# Designing a minibinder against Cas2

How can a small protein grip a surface that mixes oily patches with charge? The largely helical site considered here, on the CRISPR-associated endoribonuclease Cas2 from Chloroflexota, sets isoleucine, proline and tyrosine among lysines and an arginine. A binder must cover the nonpolar groups while leaving the charges access to water or a partner.

Target sequence: MNRVIVTYDITDDKARKKISDCCLDYGLDRHQFSVFSGLLKPIHLRALAKALEPLTETGQVLIIQIAADDWEKRIEIGARP

Starting 80-residue minibinder: MDVEEDEGEIIFSLPKDASPKEYMRAADKMLEFLERNGFSESSADEIAEVALEALSSGRYTVKLSASDDGVEITIRPKKS

Backbone model:
């Protein structure tokens, strides 16, 4: 499994809602309004990316894969989800 | 998701509006089938990617058939 972060900046409200719903349906956790993360198998990550492609007409989606060691070093400041 | 499984074969179909959860389960079953039939994790991933792509439109059934010679992917239009 790969640790991933999905972040997006999408102007259209309907597309933004679909992106967030899609992230949740793939088992990702919301970390911020437009930031999700979680563990995905490679095939699930590629499927997610493909599902998000048509939702990017009014902005962009960024998906970052994170090595386990680097993820463990993350710093979280503020309230926990 | 309809899955039919037999010795060395597994058949998938998904509705056109299959949920992400159904899509993920189909992918997991493809990987499980391929790995138990002797494919490495990386080979199973590559083969499942091809099969899942064909399945994603909801317009096709996809069969995986494993044998000593490898795996065959059969893609057929769904009958309406």
């Amino acid at each position: 499994m790969n640790r991933v972060i999905v972040t997006y900046d999408i102007t259209d409200d309907k597309a933004r809602k679909k992106i967030s719903d899609c992230c949740l349906d793939y088992g990702l956790d919301r970390h911020q309004f437009s930031v999700f993360s979680g563990l995905l198998k490679p095939i699930h990550l590629r499927a997610l990316a493909k599902a998000l492609e048509p939702l990017t007409e009014t902005g962009q989606v960024l998906i970052i894969q994170i090595a386990a060691d680097d993820w463990e070093k993350r710093i979280e400041i503020g309230a926990r989800p | 998701m309809d899955v039919e499984e037999d010795e060395g074969e597994i058949i998938f179909s998904l509705p056109k509006d299959a949920s992400p959860k159904e899509y993920m389960r189909a992918a997991d079953k493809m990987l499980e089938f391929l790995e138990r039939n002797g494919f490495s994790e990386s080979s199973a991933d590559e083969i499942a990617e091809v099969a899942l792509e064909a399945l994603s439109s909801g317009r096709y059934t996809v069969k995986l058939s494993a044998s000593d010679d490898g795996v065959e992917i059969t893609i057929r239009p769904k009958k309406s």

All structures and binding outcomes here are computed predictions, not measurements. Each trial mutates the incumbent, the best design so far.

## Trial 1: M24P and E49K

The binder's Met24, in helix 1, lies against target Tyr26 and His44, while Glu49, in helix 2, forms a salt bridge with target Arg46. Compared with the incumbent, the variant's predicted binding is worse. No reliable pose emerges. Proline may distort the helix, and lysine may repel Arg46.

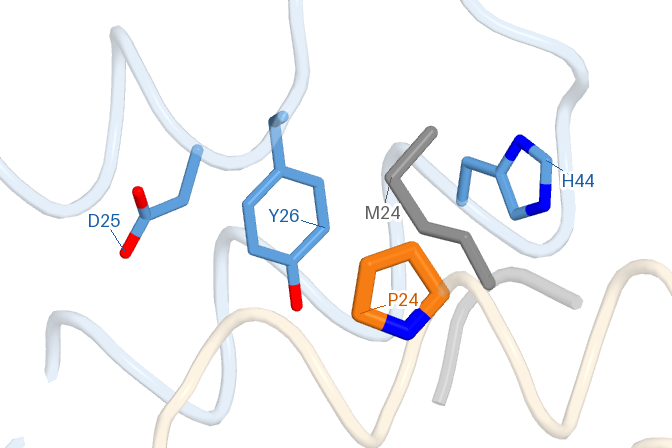
M24P near target Asp25, Tyr26 and His44, with the old side chain gray, the new one orange and target residues blue. Throughout, dashed lines are the polar contacts of just the one model drawn; the text follows the consensus of the predictions, so the two can differ.

## Trial 2: A27I, D45E and E53R

Binder Ala27 (helix 1) touches target Ile43, while Asp45 and Glu53 (helix 2) pair with target Arg46 and Lys50, respectively. With these mutations, modelled binding appears diminished. The pose is uncertain, and either crowding at 27 or charge reversal at 53 could contribute.

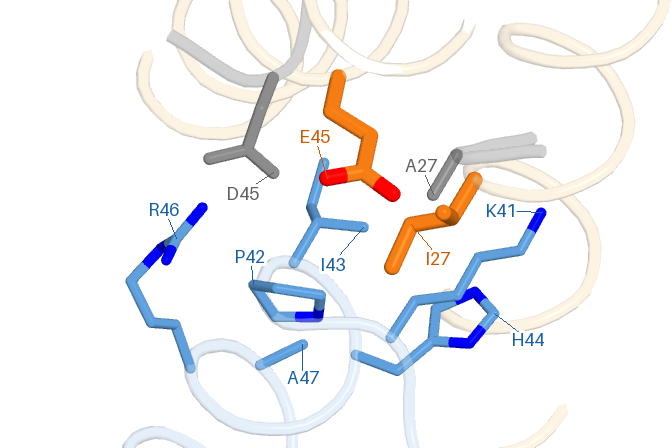
A27I and D45E beside target Ile43, His44 and Arg46.

## Trial 3: M24L and D45N

Besides its packing, binder Met24 makes a backbone hydrogen bond with target His44, and Asp45 pairs with target Arg46. The variant gains predicted affinity and becomes the incumbent.

Leu24 keeps the packing, but the backbone hydrogen bond now involves target Tyr26. Asn45 rests on target Pro42 and hydrogen-bonds to the Ile43 backbone. Binder Pro20 shifts its packing from target Asp25 and Tyr26 to Ala51, gaining a backbone hydrogen bond with Tyr26. Binder Tyr23 meets target Lys50, and binder Asp28 loses its bridge to target Lys41. The binder seems to reseat itself, though neither mutation can be credited alone.

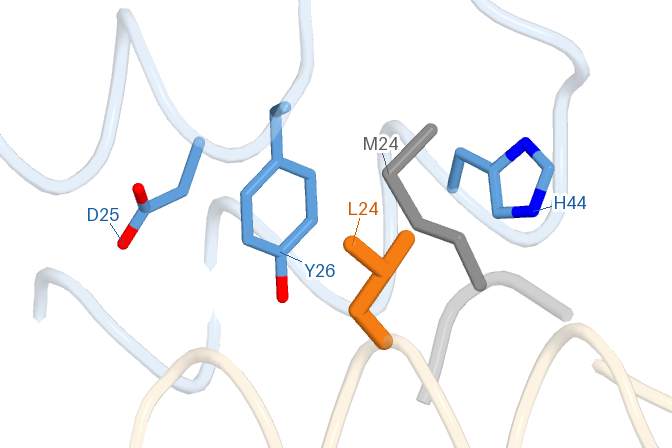
M24L beside target Asp25, Tyr26 and His44.

## Trial 4: E53K and S56H

In binder helix 2, Glu53 pairs with target Lys50, and Ser56 touches the same lysine. Against the incumbent, predicted binding is far worse. The variant has no dependable placement, perhaps because it confronts Lys50 with like charge and extra bulk.

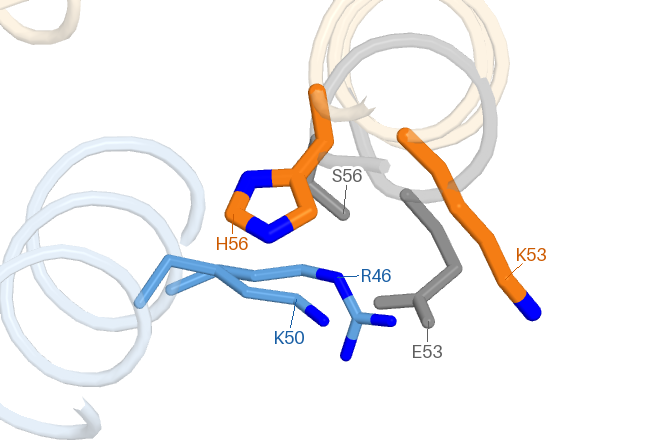
E53K and S56H near target Arg46 and Lys50.

## Trial 5: L24I

Binder Leu24 nestles against target Tyr26 and His44. With isoleucine there, modelled binding appears greatly diminished, and the pose is unresolved. Since the two residues are isomers, shape probably matters: isoleucine branches next to the backbone, unlike leucine or methionine.

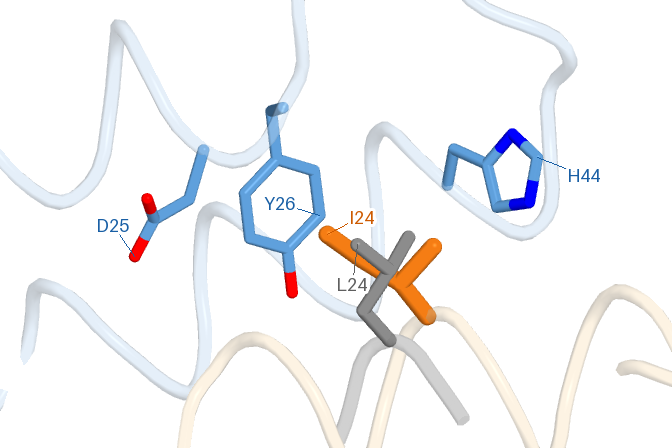
L24I beside target Asp25, Tyr26 and His44.

## Trial 6: L24S and N45R

Binder Leu24 covers target Tyr26 and His44, and Asn45 hydrogen-bonds to the target's Ile43 backbone. The variant loses much of its predicted affinity and cannot be placed with confidence. Serine offers little packing surface, and arginine brings positive charge toward target Lys41, so either could be responsible.

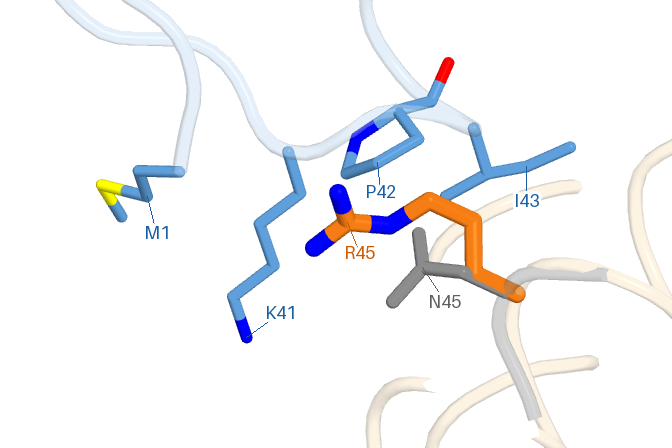
N45R laid onto the earlier design's pose, near target Lys41, Pro42 and Ile43.

## Trial 7: A27L

Binder Ala27 presents just a methyl group to target Ile43. The variant's computed binding is judged far worse than the incumbent's. No trustworthy pose shows why, but this mutation, along with the earlier isoleucine, suggests little spare room here.

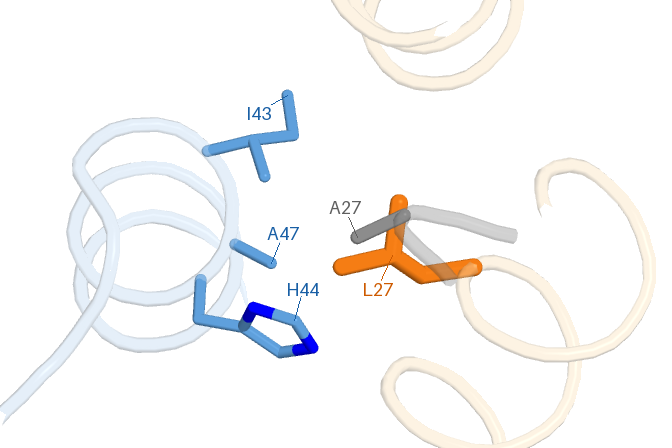
A27L beside target Ile43, His44 and Ala47.

## Trial 8: E53V and S56D

Binder Glu53 and Ser56 both engage target Lys50. With this pair of mutations, predicted binding falls sharply, and the docking is uncertain. An aspartate near lysine looks attractive, but valine and aspartate are both relatively poor helix formers, which may matter more.

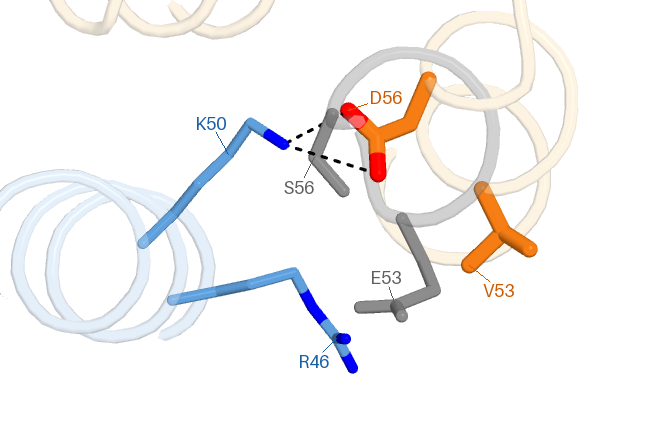
S56D and E53V near target Arg46 and Lys50.

## Trial 9: D28N, E41K and E53V

Binder Asp28 (helix 1) hydrogen-bonds to target His44, while Glu41 and Glu53 (helix 2) pair with target Lys41 and Lys50. The variant suffers a large loss of predicted affinity, with no convincing pose. Replacing three acids, one with a base, plausibly suits this positive surface poorly.

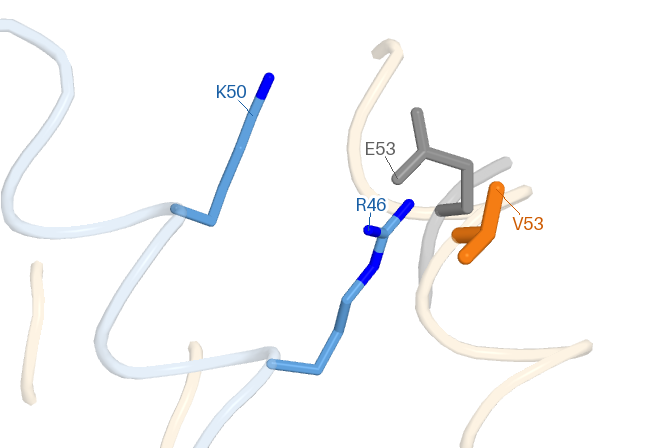
E53V near target Arg46 and Lys50.

## Trial 10: L52F

Binder Leu52, in helix 2, lies on target Ile43, Arg46 and Ala47. Against the incumbent, predicted binding is far better, and the mutation is kept. Phe52 touches the same residues, so its broad ring probably covers them more fully. The gain comes even as binder Glu53 loses its bridge to target Lys50.

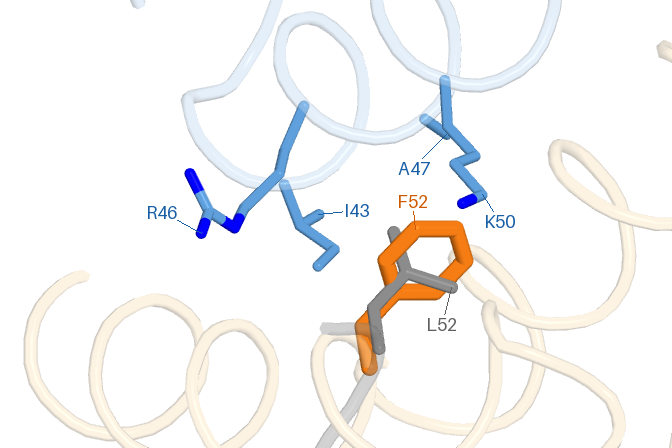
L52F among target Ile43, Arg46, Ala47 and Lys50.

## Trial 11: E49I and E53A

Binder Glu49 lies across target Pro42, Ile43 and Arg46, and Glu53 now pairs with that arginine. With both mutations, modelled binding appears enhanced, and they are carried forward.

Ile49 keeps the same neighbours, Ala53 makes no lasting contact, and Phe52 trades target Arg46 for Lys50. Isoleucine likely suits this oily patch better than glutamate, and alanine favors helix, but their contributions are not separated.

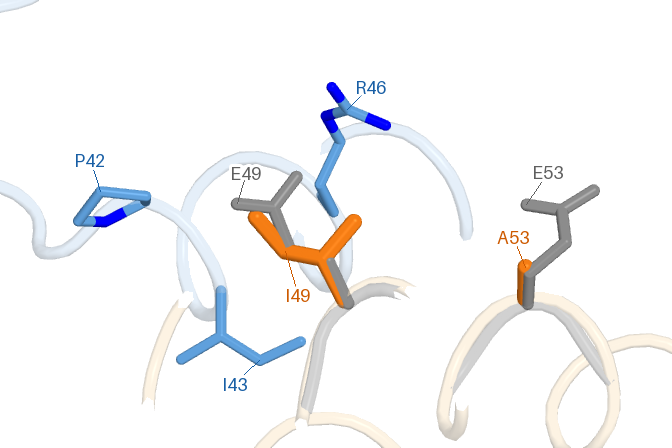
E49I and E53A near target Pro42, Ile43 and Arg46.

## Trial 12: E41A, N45R and F52Y

Binder Glu41 pairs with target Lys41, Asn45 sits on target Pro42, and Phe52 covers target Ile43, Ala47 and Lys50. The variant's predicted affinity drops steeply. Without a reliable pose, the lost bridge, the added positive charge and a possibly buried hydroxyl all remain suspects.

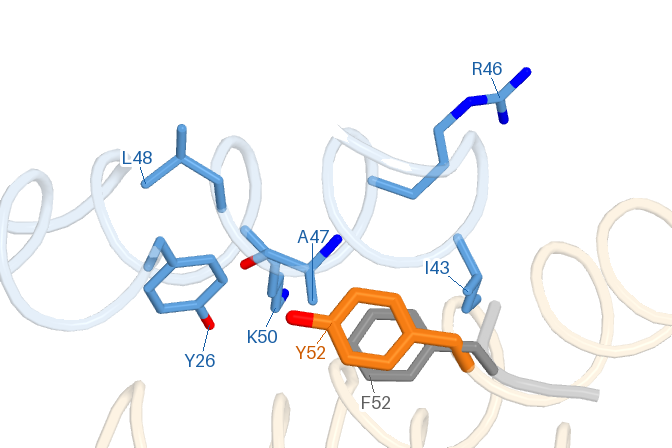
F52Y laid onto the earlier design's pose, near target Ile43, Ala47 and Lys50.

## Trial 13: F52I

The binder's Phe52 ring spans target Ile43, Ala47 and Lys50. Computed binding is judged far worse than the incumbent's, and the pose is unsettled. Isoleucine is smaller and branches near the backbone, so it probably cannot fill the same space.

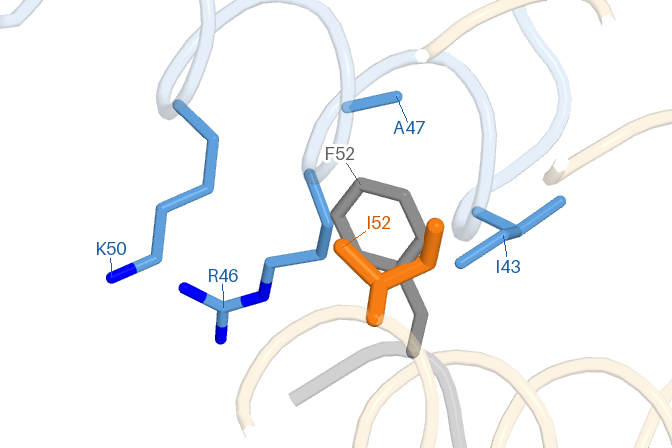
F52I among target Ile43, Arg46, Ala47 and Lys50.

## Trial 14: K21R

Binder Lys21, in helix 1, brushes target Asp25. With arginine there, predicted binding appears essentially unaffected, and the incumbent stays. Arg21 adds a salt bridge to Asp25, but the cost of shedding water may cancel the attraction.

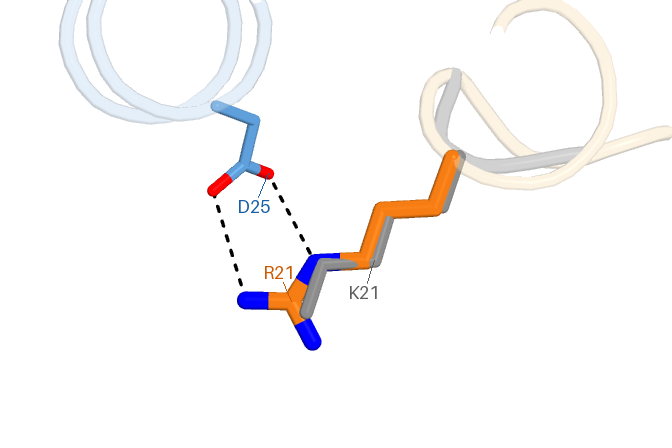
K21R beside target Asp25.

## Trial 15: E41M, N45Q and S56N

Binder Glu41, Asn45 and Ser56 engage the target's Lys41, Ile43 backbone and Lys50, respectively. The variant loses a great deal of predicted affinity and has no credible pose. Methionine cannot form the salt bridge and glutamine may overreach the backbone, though no single cause is isolated.

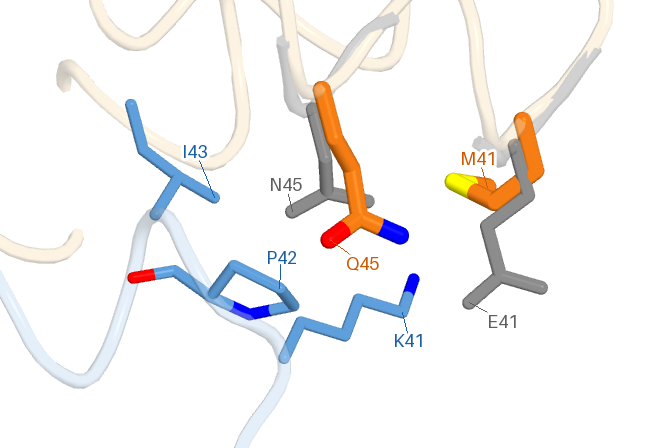
N45Q and E41M near target Lys41, Pro42 and Ile43.

## Trial 16: E4S, D28S and E41D

Binder Glu4, in strand 1, has no persistent target contact, while Asp28 hydrogen-bonds to target His44 and Glu41 pairs with target Lys41. Against the incumbent, predicted binding is better, and all three mutations are kept.

Ser4 remains uninvolved, and Ser28 and Asp41 preserve their predecessors' interactions. Binder Leu31 now touches target Lys41, and binder Glu35 forms a salt bridge with it. Shorter side chains may let that lysine settle closer, but the credit is shared.

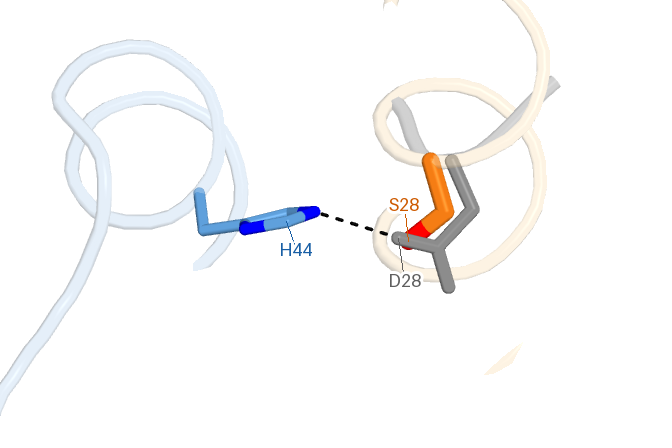
D28S beside target His44.

## The resulting design

The best design carries E4S, M24L, D28S, E41D, D45N, E49I, L52F and E53A. It is predicted to bind far better than the start, with a confidently modelled interface.

Final sequence: MDVSEDEGEIIFSLPKDASPKEYLRAASKMLEFLERNGFSDSSANEIAIVAFAALSSGRYTVKLSASDDGVEITIRPKKS

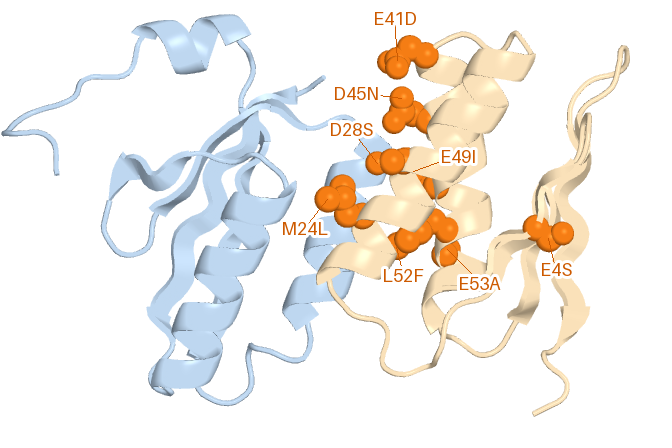
The final complex, with the target pale blue, the binder pale orange and side chains that differ from the start as orange spheres.

## What this target wants

The predictions favor a closely fitted nonpolar cover over target Ile43, supplied by binder Ala27, Leu31, Ala48, Ile49 and Phe52. Single mutations give the clearest guidance: a small residue at binder position 27, phenylalanine at 52, and leucine rather than isoleucine at 24, against target Tyr26 and His44.

Around this core, the favored design rests binder Pro20 and Tyr23 on target Ala51, uses Ser28 and Asn45 for hydrogen bonds to target His44 and the Ile43 backbone, and offers Glu35 and Asp41 to target Lys41. These preferences are less certain, since none is tested alone.

The models disfavor bulk at binder position 27, isoleucine at 24 or 52, and combinations that add positive charge to helix 2, remove the acid at 41 or replace Ser56. Salt bridges to target Arg46 and Lys50 appear dispensable when the packing is good, and adding one to target Asp25 brings no clear predicted benefit.